A minibinder for an ABM domain-containing protein from Pseudovibrio

The target, a Pseudovibrio ABM domain-containing protein: MSDKIVIVATITAKAGEYENLKAELLKLIEPSREEPGNISYELYRDKDNDNTLVMIEQFESEAAFEKHAVSEHFTGFVEASKPFLAELHVKKVERIA

The starting design, a 63-residue minibinder: SSEIIEKFLKILKKYAKKIEEKRRRRREKGEENEEEEKEEEEDIFAFQFHSPYFNIILDLMNQ

Here is the predicted structure of the unmutated complex.
Amino acid sequence: MSDKIVIVATITAKAGEYENLKAELLKLIEPSREEPGNISYELYRDKDNDNTLVMIEQFESEAAFEKHAVSEHFTGFVEASKPFLAELHVKKVERIA
Amino acid sequence: SSEIIEKFLKILKKYAKKIEEKRRRRREKGEENEEEEKEEEEDIFAFQFHSPYFNIILDLMNQ
């Protein structure tokens, strides 16, 4: 039985690079949503921290998450965005209500 | 799942090799090239971006 995987990725751009990071993250959305096991892929602006965005990702299973993490669109995003990145925090979370 | 692990190792090795090569070139030529330092830093961030995703996958496989 597969358990859903929920990821909260908090991604901070270098000073002056917010729009460049956002543009690369926006490119990632549709290919990620097109993955068969993706439930949702939603990008948020952190209203309390400048230069910071949050991606909330949901997948039907561990296998679906694994395929996303090695996909060409994800690895391509990392390569393209690496000049703009300052900080990353990634959490796996579980809905309790 | 061993196929996924192999793909992650390949990705991580790719960036580790880029970082090592740039550090080696800097030692051979001195530490005077700011552009190569920035490129090394970028590859370190790319490696650091993949690592938490890989660690999550490893944790899931150990459950």
């Amino acid at each position: 039985m597969s358990d859903k995987i929920v990821i909260v990725a908090t991604i901070t751009a270098k000073a002056g690079e917010y729009e460049n990071l956002k543009a690369e993250l926006l490119k990632l959305i549709e290919p990620s949503r097109e993955e068969p096991g993706n439930i949702s892929y939603e990008l948020y602006r952190d209203k309390d921290n400048d230069n910071t965005l949050v991606m909330i990702e949901q997948f039907e299973s561990e296998a679906a998450f694994e395929k996303h993490a090695v996909s060409e669109h994800f690895t391509g995003f990392v390569e393209a965005s690496k000049p703009f990145l300052a900080e990353l925090h990634v959490k796996k979370v579980e809905r309790i209500a | 799942s061993s196929e996924i692990i192999e793909k992650f190792l390949k990705i991580l090795k790719k960036y580790a090799k880029k970082i090592e090569e740039k550090r080696r070139r800097r030692r051979e030529k001195g530490e005077e090239n700011e552009e190569e330092e920035k490129e090394e830093e970028e590859d370190i961030f790319a490696f650091q971006f993949h690592s938490p995703y890989f660690n999550i996958i490893l944790d899931l496989m150990n459950q």

The binder's two helices lie against a site formed mainly by target helices and strands. Target residues F65, A69, V70, F74, F77 and V78 on the helices, with I11, L88 and V90 on the strands, offer a nonpolar surface, accompanied by charged groups such as E57, E66, E79 and K82. Every structure and binding outcome described here is computed rather than measured. Each trial makes substitutions in the incumbent, the best binder so far.

Trial 1 makes E21K in the binder's first helix, where the glutamate has no lasting contact with the target. Is this variant predicted to bind less well than the starting design?

Result: Yes, it is predicted to bind less well, and the starting design stays. The lysine finds no steady partner either. Binder I4 loses target V70, while binder F45 and I56 gain target L85 and I7, respectively. These shifts do not readily explain the decline.

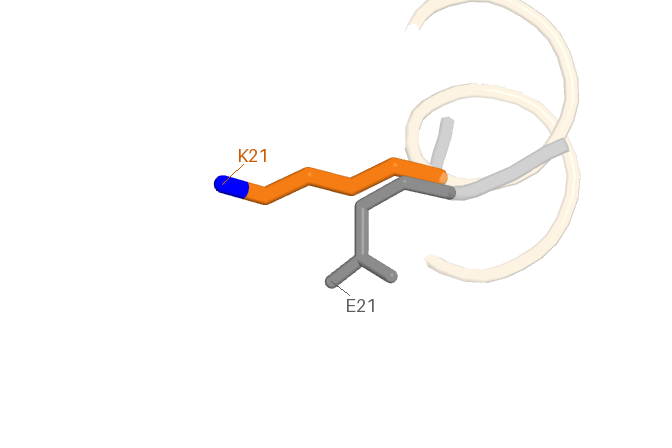
E21K, with no target residue near enough to draw; close-ups show the old side chain in gray, the new in orange and target residues in blue. Only one of the repeated predictions is pictured each time, with dashes for its possible hydrogen bonds; some don't hold up in repeat predictions, and the text doesn't count them.

Trial 2 makes F8W, replacing a first-helix phenylalanine that rests on target A69 and V70. Is predicted binding preserved, improved or reduced?

Result: Greatly reduced in the prediction, so F8 stays. The variant cannot be placed reliably on the target. The larger indole ring may not fit so close to the target helix.

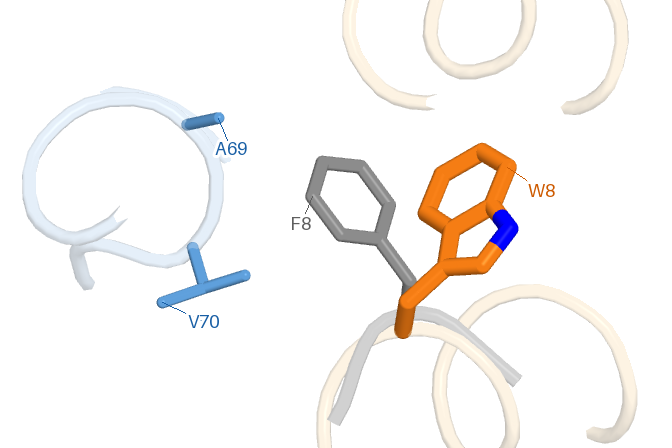
F8W beside target A69 and V70.

Trial 3 combines I4Y in the first helix with E42Q and F45Y in the second. Binder I4 touches target E66 and V70, E42 meets target K82 and P83, and F45 lies against target A86. Do these substitutions damage modelled binding?

Result: They do; modelled binding suffers badly, with no dependable pose, and all are discarded. The tyrosines may add awkward bulk or bury hydroxyl groups, but no single substitution can be blamed.

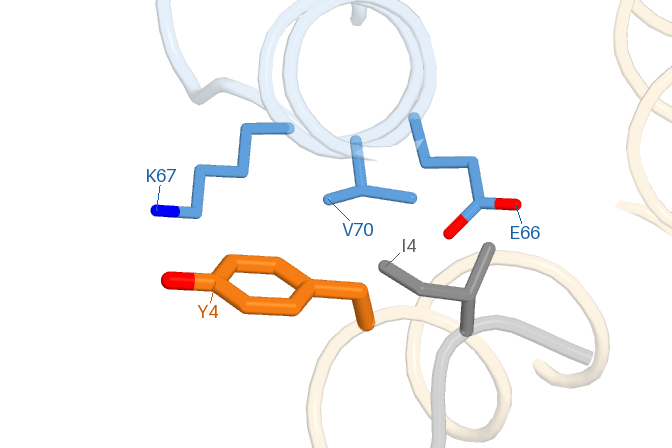
I4Y with target E66, K67 and V70.

Trial 4 makes D43E, lengthening a second-helix side chain that forms a salt bridge with target K82. Does predicted binding go down?

Result: Yes, it is predicted to fall sharply, and D43 stays. Although the charge is conserved, the binder has no trustworthy placement. The salt bridge may depend on aspartate's shorter reach, though that alone is a thin explanation for so large a loss.

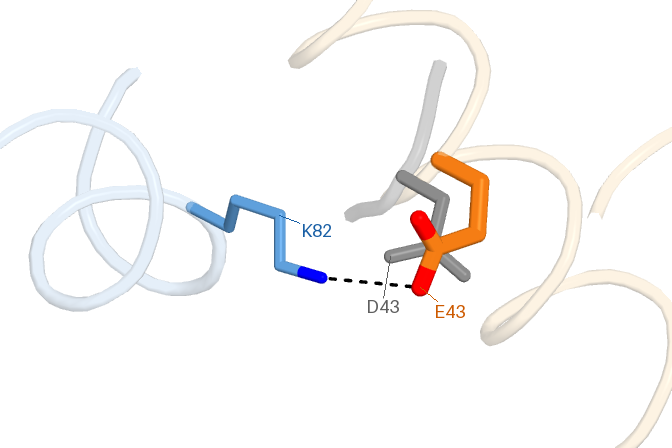
D43E next to target K82.

Trial 5 pairs E6K and F8M in the first helix. Binder E6 has no steady target contact, while F8 rests on target A69 and V70. Would one expect this variant to bind less well than the incumbent?

Result: No, better binding is expected, and it becomes the incumbent. Binder K6 has no steady partner, and M8 only grazes target V70. Binder F54 gains target A69 and I56 gains target K92, while I4 loses target V70. Given the tryptophan result, a slimmer, flexible residue at position 8 may help the helices settle, but the charge reversal at position 6 could also contribute.

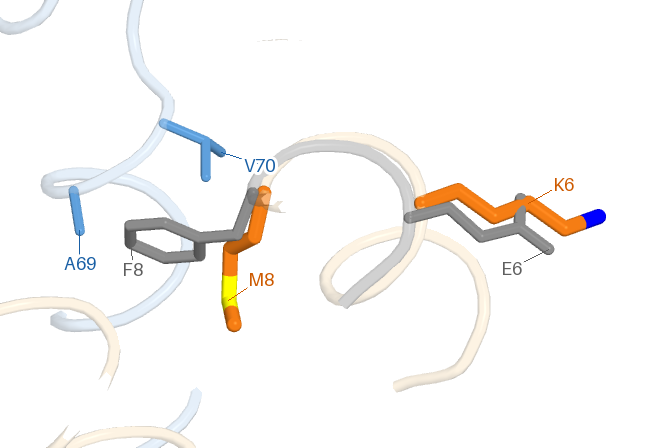
F8M and E6K, with target A69 and V70.

Trial 6 makes I11Q in the first helix and F54V and L60N in the second. Binder I11 touches target V70 and T75, F54 touches target A69, and L60 sits against target I5, E62 and K92. Is computed binding preserved, improved or reduced?

Result: Computed binding is much reduced, and the incumbent stands. No convincing pose emerges. Exchanging nonpolar side chains for amides while shrinking F54 probably removes useful packing, though the effects cannot be separated.

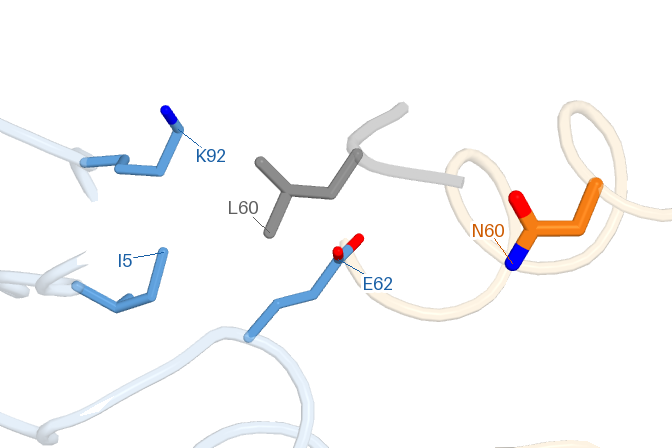
L60N, overlaid on the incumbent's pose, with target I5, E62 and K92.

Trial 7 makes H50V in the second helix, where the histidine nestles against target F74, T75 and V78. Does this damage predicted binding?

Result: It does; predicted binding suffers severely, so H50 stays. Valine retains only target V78. This lone substitution suggests that a short, branched side chain cannot span the surface the ring covers, even though it is more hydrophobic.

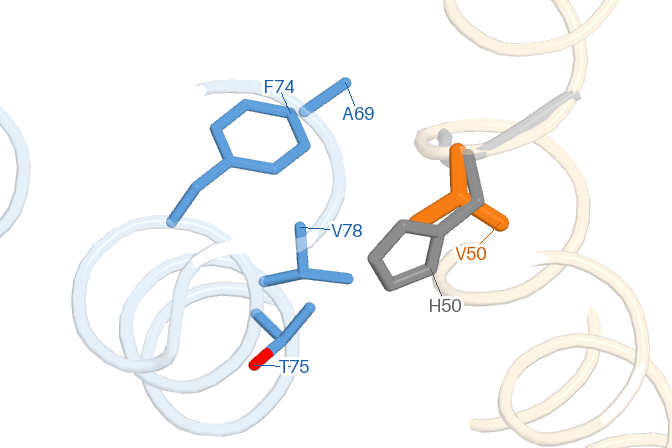
H50V among target A69, F74, T75 and V78.

Trial 8 makes Q48K and F49L in the second helix. Binder Q48 just brushes target L88, whereas F49 sits in a pocket of target I11, F74, F77, V78, L85 and L88. Does modelled binding go down?

Result: Yes, it drops steeply in the model, and neither substitution is kept. Binder K48 has no steady contact. L49 keeps target V78, L85 and L88 but misses I11, F74 and F77, and binder F54 leaves target A69. An underfilled pocket is a likely cause, although the lysine may share responsibility.

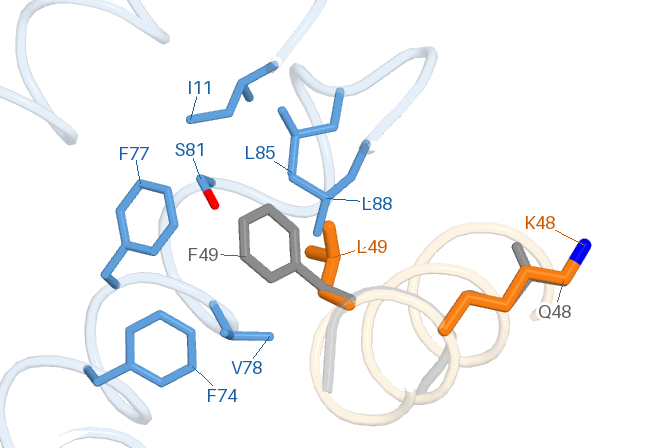
F49L and Q48K, with target I11, F74, F77, V78, S81, L85 and L88.

Trial 9 makes F49V and I57V. Binder F49 occupies that same pocket, and I57, farther along the helix, lies on target F65 and E66. Is this variant expected to bind less well than the incumbent?

Result: Yes, it is expected to bind less well, and the incumbent remains. V49 reaches only target V78 and L88, while V57 keeps the isoleucine's partners. Binder I4 gains target K67 and V70, and binder F54 also gains V70. That repacking may be why the loss is milder than in the leucine trial, despite the smaller residue at position 49.

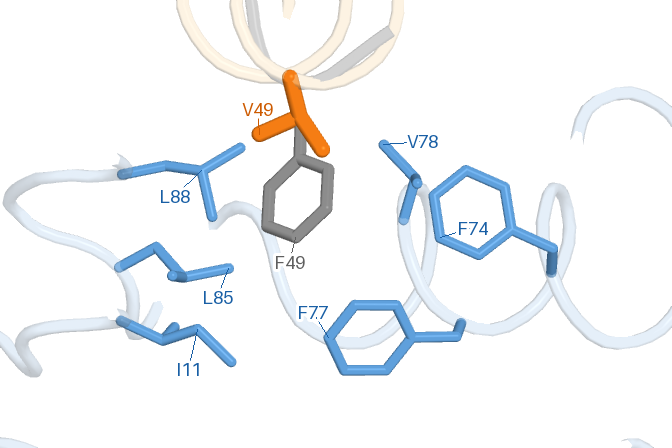
F49V with target I11, F74, F77, V78, L85 and L88.

Trial 10 makes E42W and L60W in the second helix. Binder E42 touches target K82 and P83, and L60 touches target I5, E62 and K92. Is predicted binding preserved, improved or reduced?

Result: Predicted binding is heavily reduced, without a reliable pose, and the pair is dropped. Either tryptophan could be too bulky for its partly charged surroundings.

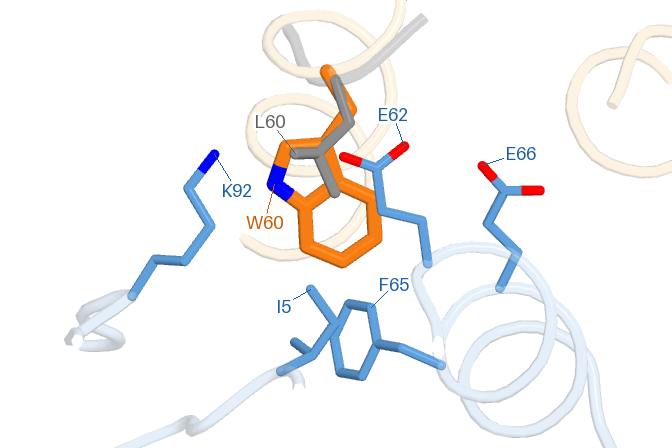
L60W near target I5, E62, F65, E66 and K92.

Trial 11 makes E42I and F49Y, changing the glutamate beside target K82 and P83 and the phenylalanine in the nonpolar pocket. Does this pair harm computed binding?

Result: It does; computed binding suffers greatly, and the incumbent holds. The variant's placement is uncertain. Burying a tyrosine hydroxyl among nonpolar side chains is plausibly costly, but E42I is not tested alone.

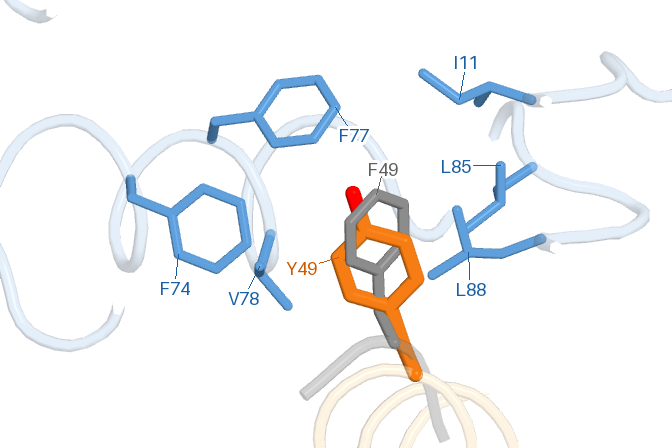
F49Y amid target I11, F74, F77, V78, L85 and L88.

Trial 12 makes K29H in the first helix and K38R and E42A in the second. Neither lysine has a lasting target contact, while E42 lies against target K82 and P83. Does predicted binding go down?

Result: No, it is predicted to go up, and all three substitutions enter the incumbent. Binder H29 and R38 have no steady partners, and A42 touches only target K82. Alanine may stabilize the helix, but the contacts do not explain the gain or show which change earns it.

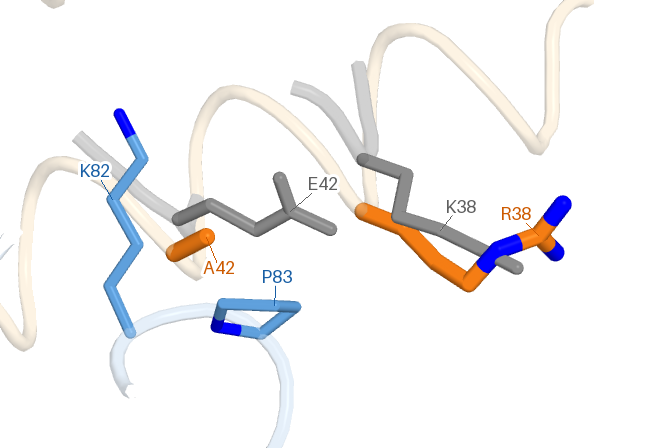
E42A and K38R, with target K82 and P83.

Trial 13 makes A42E and F45I in the second helix. Binder A42 touches target K82, and F45 now rests on target L85 and A86. Would one expect this variant to bind less well?

Result: No, comparable binding is expected, and the incumbent is retained. E42 regains target P83, I45 keeps only target L85, and binder E41 loses a salt bridge to target K14. Both positions seem to allow some variation, unless the substitutions offset each other.

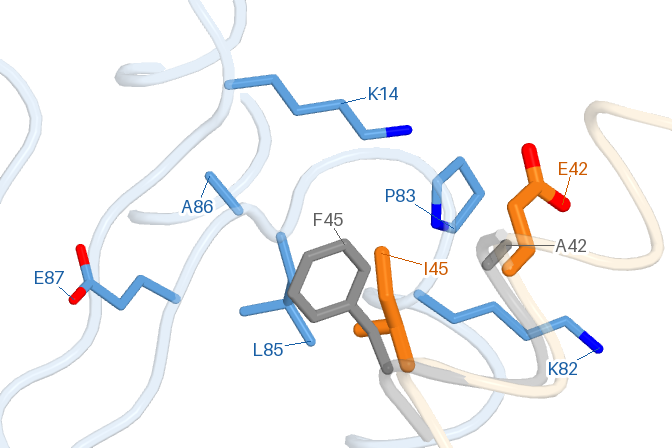
F45I and A42E, with target K14, K82, P83, L85, A86 and E87.

Trial 14 makes K7L in the first helix and E41M and Y53E in the second. Binder K7 leans on target V70, and E41 pairs with target K14. Binder Y53 hydrogen-bonds to target E57 and packs against it and target I7, F65, F74 and V90. Is modelled binding preserved, improved or reduced?

Result: Sharply reduced in the model, with no credible pose, so nothing carries forward. Y53E would remove an aromatic ring and put a negative charge near target E57, a plausible penalty, though the other substitutions may matter too.

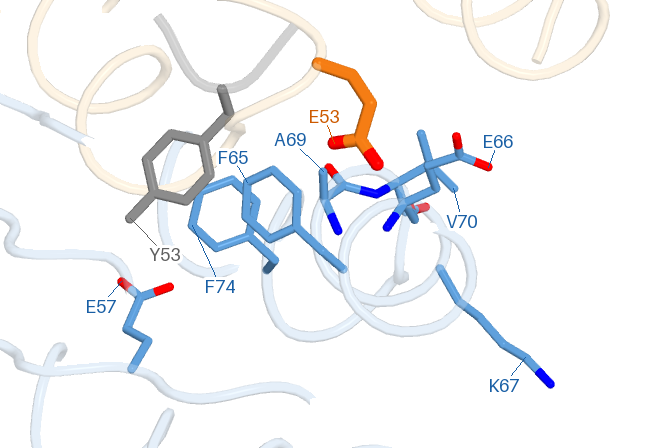
Y53E, overlaid on the incumbent's pose, with target E57, F65, A69, F74 and their neighbors.

Trial 15 makes K14R in the first helix and E41Q and F49R in the second. Binder K14 scarcely reaches target E79, E41 forms its salt bridge with the target's own K14, and F49 fills the nonpolar pocket. Do these changes damage predicted binding?

Result: They do; predicted binding is far weaker, and the set is rejected. No settled pose is found. Burying arginine's charge in the pocket is the likeliest problem, perhaps compounded by neutralizing E41.

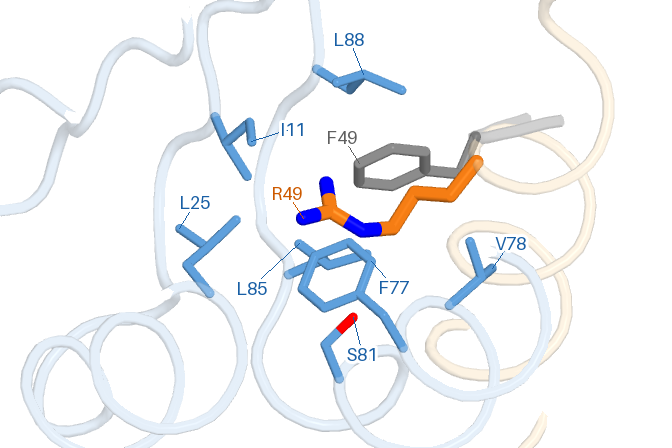
F49R, overlaid on the incumbent's pose, with target I11, L25, F77, V78, S81, L85 and L88.

Trial 16 makes I4V near the start of the first helix, where the isoleucine touches target E66. Does computed binding go down?

Result: No, computed binding goes up, and this variant becomes the incumbent. V4 still touches target E66, binder S1 gains a backbone hydrogen bond to that glutamate, and M8 settles onto target A69 and V70. Meanwhile, binder I11 leaves target T75, K18 loses its salt bridge to target E79, and Y53 stops packing against target E57 but keeps the hydrogen bond. The smaller side chain may let this end of the helix sit closer.

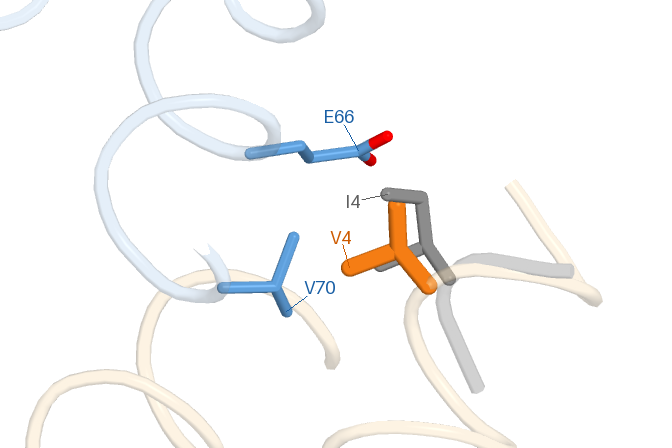
I4V beside target E66 and V70.

The best design overall carries I4V, E6K, F8M, K29H, K38R and E42A. It has a confidently modelled interface and is predicted to bind far better than the starting design.

Its sequence: SSEVIKKMLKILKKYAKKIEEKRRRRREHGEENEEEEREEEADIFAFQFHSPYFNIILDLMNQ

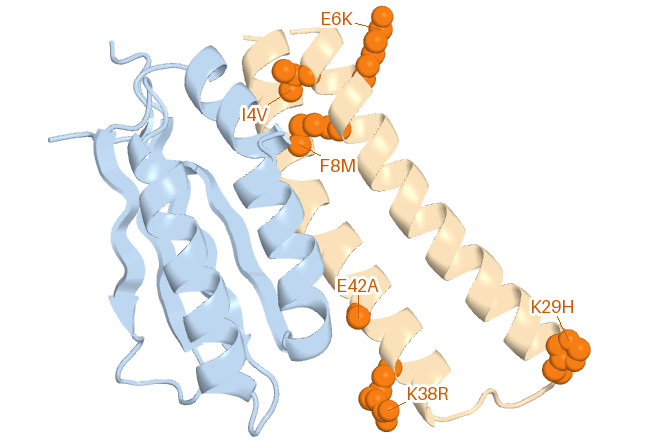
The whole final complex, with the target in pale blue, the binder in pale orange and side chains that differ from the start as orange spheres.

What does this target want from a binder? The predictions favor a second helix anchored by rings: F49 in the nonpolar pocket, H50 across target F74, T75 and V78, and Y53 combining packing with a hydrogen bond to target E57. They also favor aspartate at position 43 opposite target K82 and, less directly, midsized nonpolar residues such as L60. On the first helix, they favor modest side chains, V4 and M8, against target E66, A69 and V70.

The predictions argue against tryptophan at binder position 8, glutamate at 43, valine at 50 and, for unclear reasons, lysine at 21. On the evidence of combined substitutions only, they also discourage smaller, polar or charged replacements for F49, an acid at 53, and bulky aromatics at 4, 42 or 60.